The target is lactoylglutathione lyase.

Target sequence: MRLLHTMIRVGDLQRSIDFYTKVLGMRLLRTSENPEYKYSLAFVGYSDESEGAVIELTYNWGTDSYEMGTAFGHLALGVDDVAATCDSIRGAGGKVTREAGPVKGGTTVIAFVEDPDGYKIELIENKHAGQGLGK

Starting minibinder sequence: QKKKSEEELKKEYLKLYKFYKGNANAAFYVLLYDYLSENFGLEQDDTLFFYGYLEKGSKSSKIKKKAAKKVKAKLSKKDIKKLLRVRKILQ

Here is the predicted structure of the unmutated complex.
């Protein structure tokens, strides 16, 4: 078994594609539409779908927002410089919800940002960047 | 490919500003990303950290300074000043 993707529902597909690709540096891997069920999909990730898990962005036609609720935690991304990445994401119109600093009870530097729909994203310092994945 | 003029960039920035519902930072970042990618082949991280350098200048972190050096090796001072003038229409 392997994890293929995590799906999230978004209020505007191009807005989310722009964020995950242009701000977070993912690739747009594929798109599709289903006119019968009235939804559009985009798949974004740092690797090919055969190599690693990706994010499925789902736009249900006519729905521009969702209730986040209390059950969703976050996605996590490995980055080389958490503080600089936070500053740059903020400058690019993103939202920082926790500034760069050590995790509670440890020394690993983390931060939290939000995507355009309010999905939380944890940024975790990548001490293993030379290994290519930082996970 | 011909680079967009200052006037064409201002029009596109206002269009993106409307699309991003008044988020001027998101709008300008997307404009900058497209301009740098299309005309100079610059990558996402170069653009992201160059934009962070534009906010903080010479006091930026090492990664932002590195991105600025890459961008300045490909863009003229005239190109950079044009981008900064475009940015100011909504700042």
């Amino acid at each position: 078994m392997r994890l293929l993707h995590t799906m999230i529902r978004v209020g505007d597909l191009q807005r989310s594609i722009d964020f995950y690709t242009k701000v977070l540096g993912m690739r747009l891997l594929r798109t599709s539409e289903n006119p019968e069920y009235k939804y559009s999909l985009a798949f974004v990730g740092y690797s090919d779908e055969s190599e690693g898990a990706v994010i499925e962005l789902t736009y249900n036609w006519g729905t521009d927002s969702y209730e986040m609720g209390t059950a969703f935690g976050h996605l996590a991304l490995g980055v080389d410089d958490v503080a600089a990445t936070c500053d740059s994401i903020r400058g690019a119109g993103g939202k920082v919800t926790r500034e760069a600093g050590p995790v509670k009870g440890g020394t690993t530097v983390i931060a939290f940002v939000e995507d355009p729909d309010g999905y939380k994203i944890e940024l975790i310092e990548n001490k293993h960047a030379g290994q290519g994945l930082g996970k | 490919q011909k680079k967009k003029s200052e006037e064409e960039l201002k029009k596109e920035y206002l269009k993106l500003y409307k699309f991003y519902k008044g988020n001027a930072n998101a709008a300008f970042y997307v404009l900058l990303y497209d301009y740098l990618s299309e005309n100079f082949g610059l990558e996402q991280d170069d653009t992201l950290f160059f934009y962070g350098y534009l906010e903080k200048g010479s006091k930026s972190s090492k990664i932002k300074k590195k991105a600025a050096k890459k961008v300045k090796a490909k863009l003229s001072k005239k190109d950079i000043k044009k981008l900064l003038r475009v940015r100011k229409i909504l700042q």

Every structure and binding outcome described here is computed rather than measured.

The predicted binding call for D34->Q is a large loss. In the starting binder, D34 on helix 2 forms a salt bridge with target K22, and with glutamine there is no reliable bound arrangement. A neutral amide probably cannot replace the charge pairing, and D34 stays.

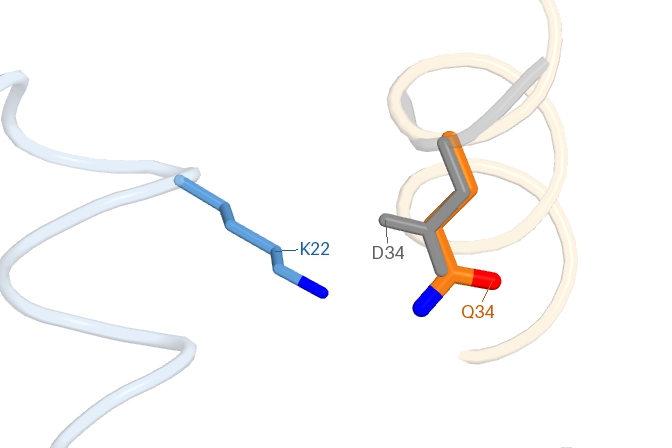
D34->Q beside target K22, overlaid on the parent's pose, with the old side chain gray, the new one orange and the target blue. These views use one predicted model apiece and draw its polar contacts as dashes; the text counts only contacts that most of the models share.

What is modeled next is F49->Y, and it appears to impair binding. Either ring on binder helix 3 rests against target A84 and T85, and tyrosine adds a hydrogen bond to T85. That bond may not repay the cost of taking the hydroxyl out of water. F49 is retained.

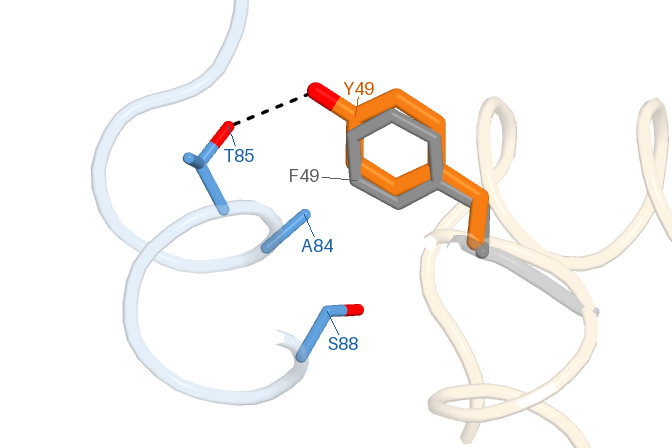
F49->Y with target A84, T85 and S88.

Here's what Y33->H does to this binder: it raises predicted affinity. The helix 2 residue lies against target K22 before and after, while binder F19 picks up contact with target R15. These contacts do not clearly explain the gain. H33 enters the parent sequence.

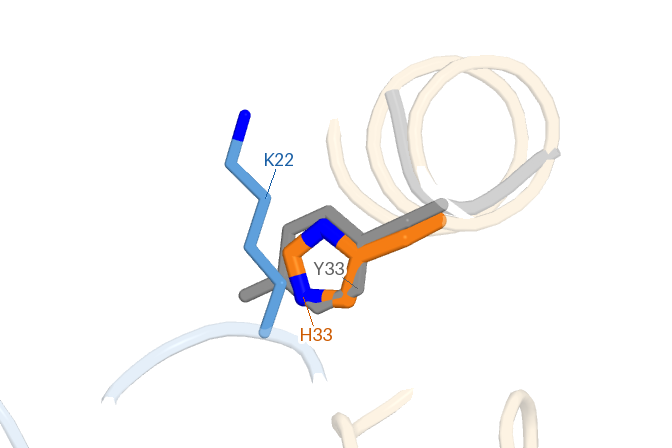
Y33->H next to target K22.

Computed for N23->T + L48->S: much weaker binding. In the parent sequence, loop residue N23 hydrogen-bonds to the backbone of target G93, and L48 on helix 3 meets target S88 through packing and a backbone hydrogen bond. The mutant cannot be placed on the target with confidence. Losing leucine's nonpolar bulk may matter, but the effects are not separable, and neither mutation is kept.

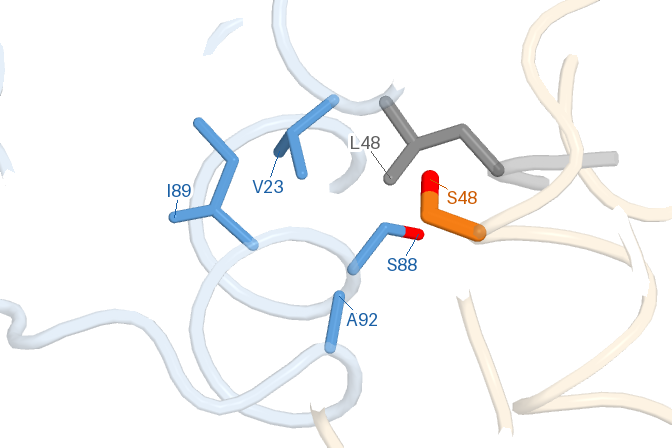
L48->S overlaid on the parent's pose, among target V23, S88, I89 and A92.

For E55->Y + K64->H, the predicted outcome is a gain of affinity. On binder helix 3, E55 has no lasting contact, whereas Y55 lies against target R90 and G91. On helix 4, H64 still touches target A84 but trades lysine's salt bridge with target D87 for hydrogen bonds to S88 and the A84 backbone. Binder K56 gains packing and a salt bridge with D87, and binder A26 bonds to target A92, backbone to backbone. Binder F49 and I63 lose their packing against target T85 and D81, respectively. Either mutation could drive the gain, and both carry forward.

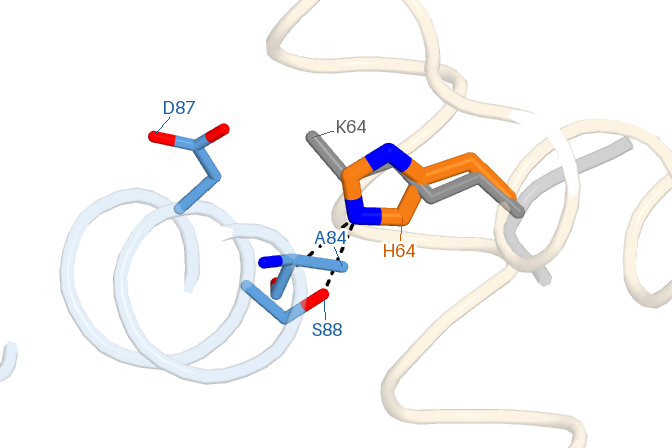
K64->H with target A84, D87 and S88.

The predicted binding call for Q44->F is essentially no change. Q44 on binder helix 3 touches target K22 and G25 and hydrogen-bonds to the V23 backbone. Phenylalanine instead covers target V23, L24 and G25, so new packing may offset the lost bond. The parent sequence keeps Q44.

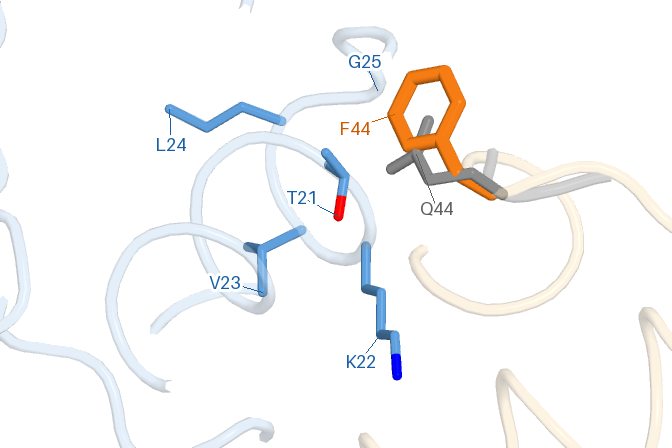
Q44->F along target T21 through G25.

Modeled together, Y29->F + F49->V appear to impair binding severely. Y29 on binder helix 2 hydrogen-bonds to the backbone of target K22 and nestles against K22, V23 and A92, while binder F49 touches target A84. The design has no dependable bound pose. The missing hydroxyl, the smaller residue at 49 or both could be responsible, and the pair is dropped.

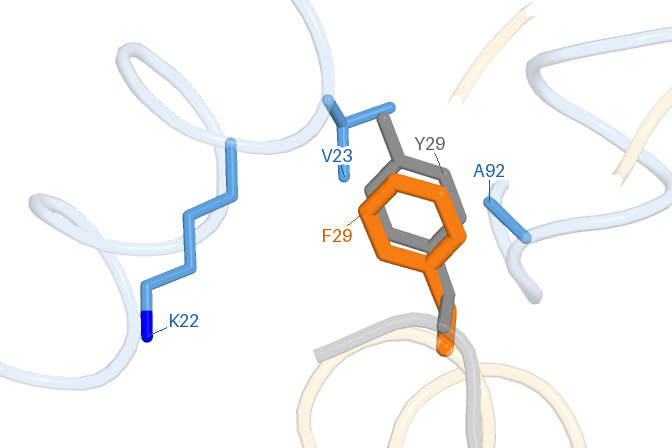
Y29->F with target K22, V23 and A92.

Here's what Q44->N does: it leaves predicted affinity about the same. The shorter amide still bonds to the backbone of target V23 and touches G25, but no longer reaches K22, suggesting that this packing is dispensable. The mutation is not adopted.

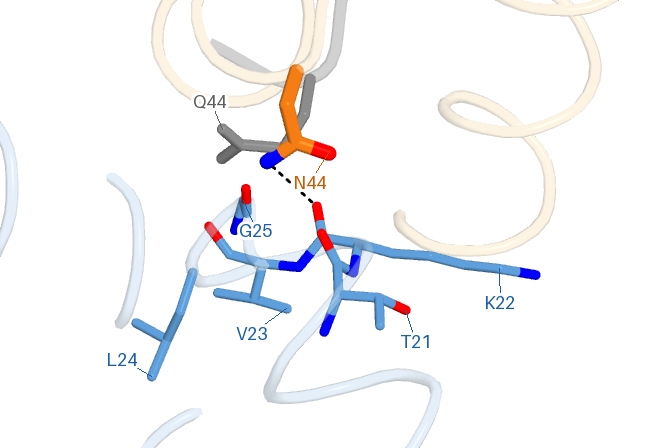
Q44->N along target T21 through G25.

Computed for Y29->K + S61->D: far weaker binding. A flexible cation replaces the ring that contacts target K22, V23 and A92, and an acid replaces a binder loop serine that only grazes target A84. No convincing complex emerges. Lysine plausibly suits this partly nonpolar, already positive patch poorly, though D61 may contribute. Both mutations are discarded.

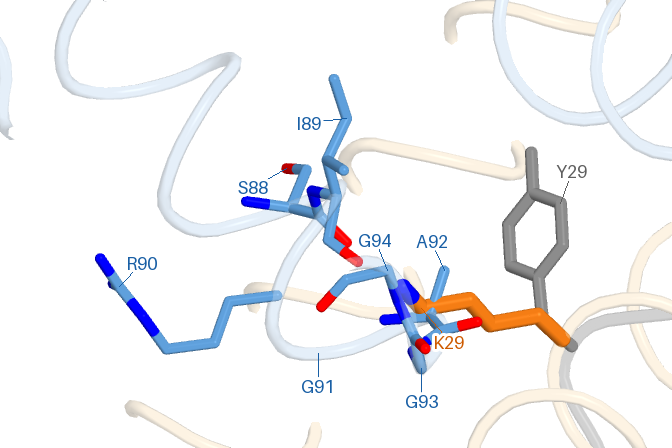
Y29->K overlaid on the parent's pose, with target S88 through G94.

For A26->M, the predicted outcome is no real change in affinity. This helix 2 position keeps its backbone bond to target A92, and the longer side chain reaches target V23. The extra nonpolar contact brings no evident benefit, so A26 remains.

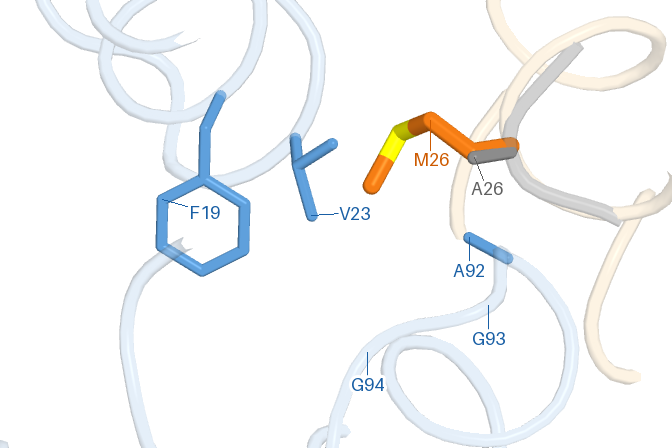
A26->M with the target's F19, V23, A92, G93 and G94.

The predicted binding call for Y29->S is a large loss. Serine still touches target A92 but gives up the packing against K22 and V23 and the bond to the K22 backbone. New contacts elsewhere, including binder L48 with target V23, do not compensate. This single mutation suggests that tyrosine's bulk and reach anchor the interface, and Y29 stays.

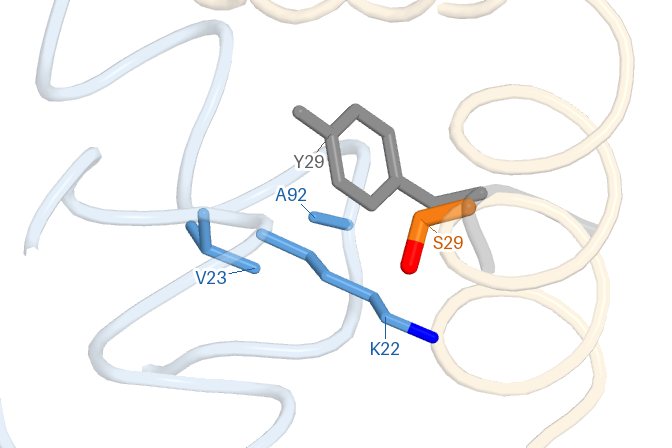
Y29->S with target K22, V23 and A92.

What is modeled in this design is Y51->G, and it appears to enhance binding. Y51 on binder helix 3 leans on target G91 and A92, whereas glycine makes no persistent contact. Binder Q44 gains a hydrogen bond to the backbone of target K22, and binder A26 loses its bond to A92. Removing the ring may let the binder settle differently, but the contacts alone do not explain the result. G51 joins the parent sequence.

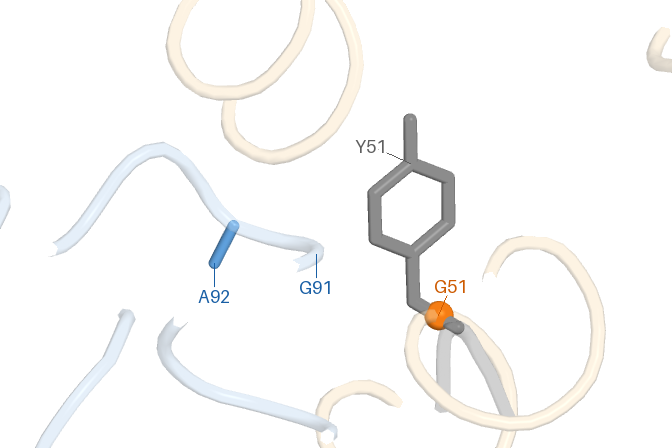
Y51->G beside target G91 and A92.

Here's what N23->R does to this binder: it lowers predicted affinity. Arginine preserves the loop's hydrogen bond to the backbone of target G93, but nearby binder N25 loses contact with target G91. The longer, charged side chain may disturb the local fit. N23 is retained.

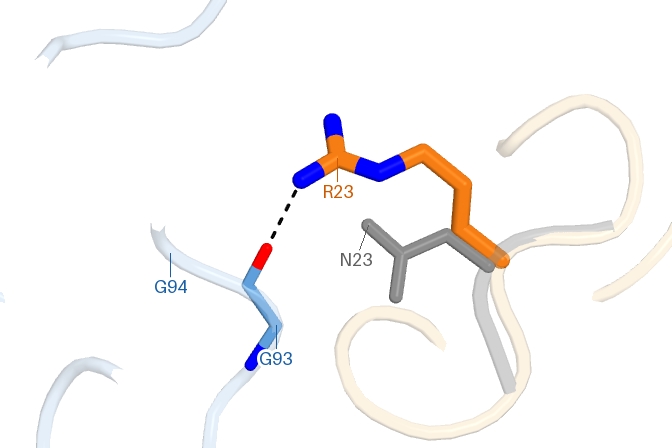
N23->R beside target G93 and G94.

Computed for F19->N: roughly unaltered binding. F19 on binder helix 1 sits against target D12 and R15, and asparagine holds neither contact, while binder L48 gains one with target V23. The ring seems to contribute little, and the parent sequence is unchanged.

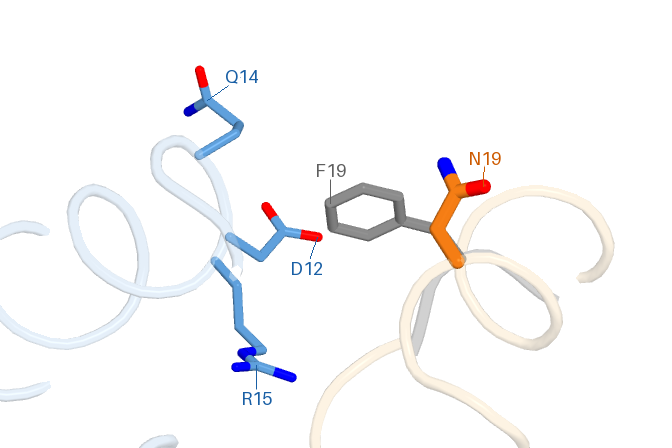
F19->N with target D12, Q14 and R15.

For L48->F + I89->L, the predicted outcome is little or no change in affinity. Binder F48 keeps leucine's interactions with target S88 and extends to target V23, T85 and I89. The binder's own residue 89, on helix 5, has no stable target contact in either form. The broader packing yields no apparent advantage in this pair, and neither mutation is kept.

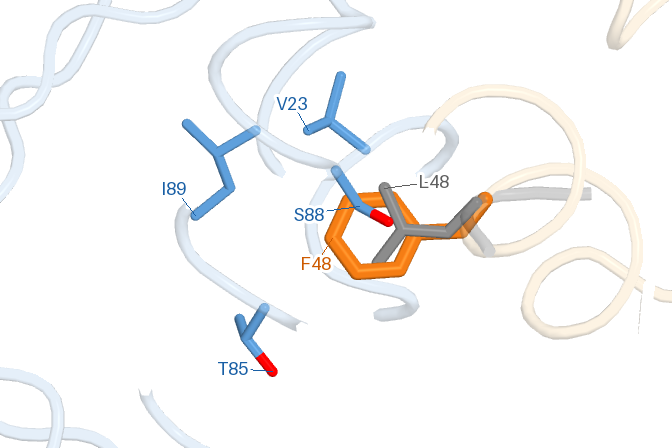
L48->F among target V23, T85, S88 and I89.

The predicted binding call for Y29->E + L48->V is a large loss. Of tyrosine's target partners, E29 retains only A92, and V48 touches target V23 instead of S88. Binder F19 also leaves target D12 and R15, and binder Q44 loses its bond to the backbone of target K22. The resemblance to Y29->S points toward the missing tyrosine, although V48 may add to the damage. Both mutations are dropped.

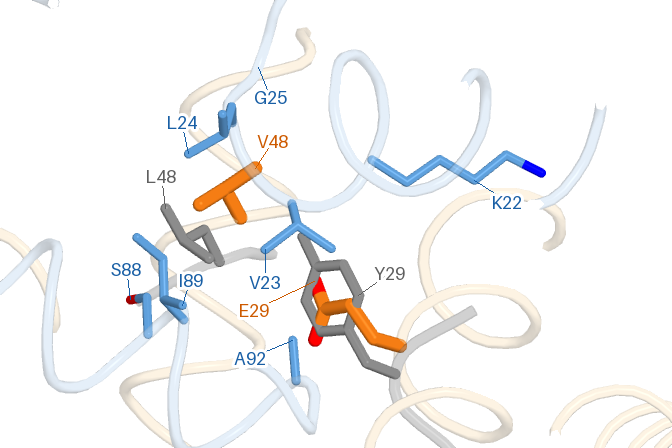
Y29->E + L48->V with target K22 through G25, S88, I89 and A92.

Modeled together, H33->Y + I63->F appear to leave binding largely unaffected. Binder residue 33 touches target K22 either way, while F63 on helix 4 packs against target D81 and A84, which isoleucine only brushes. Since histidine was favored earlier, a gain at 63 might be canceling a loss at 33, but this design cannot establish that. Neither mutation carries forward.

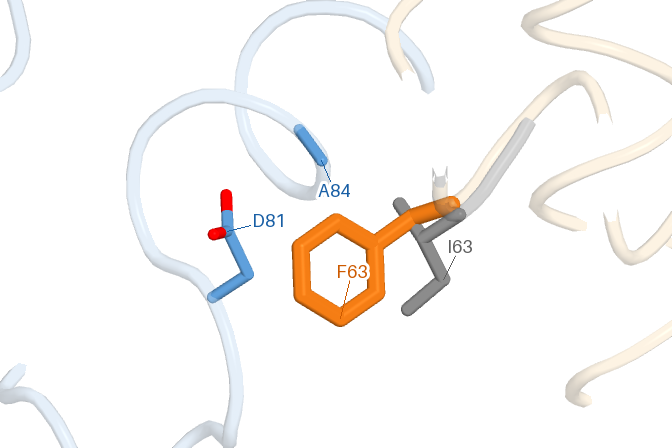
I63->F beside target D81 and A84.

The best design overall carries Y33->H + Y51->G + E55->Y + K64->H. It is predicted to bind far better than the starting sequence, with a confidently modeled interface.

Final sequence: QKKKSEEELKKEYLKLYKFYKGNANAAFYVLLHDYLSENFGLEQDDTLFFGGYLYKGSKSSKIHKKAAKKVKAKLSKKDIKKLLRVRKILQ

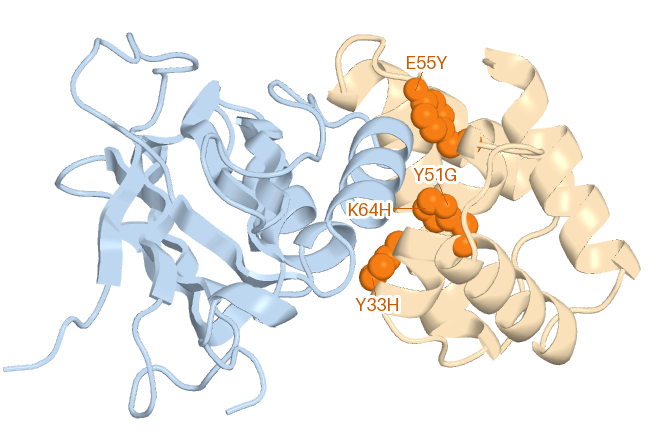
The final complex, with the target pale blue, the binder pale orange and side chains that differ from the start as orange spheres.

The predictions favor a binder that surrounds target K22: an acid at binder position 34 for the salt bridge, histidine over tyrosine at 33, and tyrosine at 29 to bond to the K22 backbone while packing against target V23 and A92. Along target A84 through G93, they favor binder asparagine over arginine at 23, phenylalanine over tyrosine at 49, and glycine over tyrosine at 51. Binder Y55 and H64 are favored as a pair, with K56 supplying a positive charge opposite target D87. Leucine or phenylalanine appears suitable at binder position 48, and positions 19, 26 and 44 tolerate the substitutions tried.

The predictions argue against neutralizing binder D34 or putting a small or charged residue at 29. Smaller side chains at 48 and 49, threonine at 23 and phenylalanine at 29 are also suspect, although these, like the charged residues at 29, appear only in double mutants. An added contact or hydrogen bond does not by itself raise predicted affinity.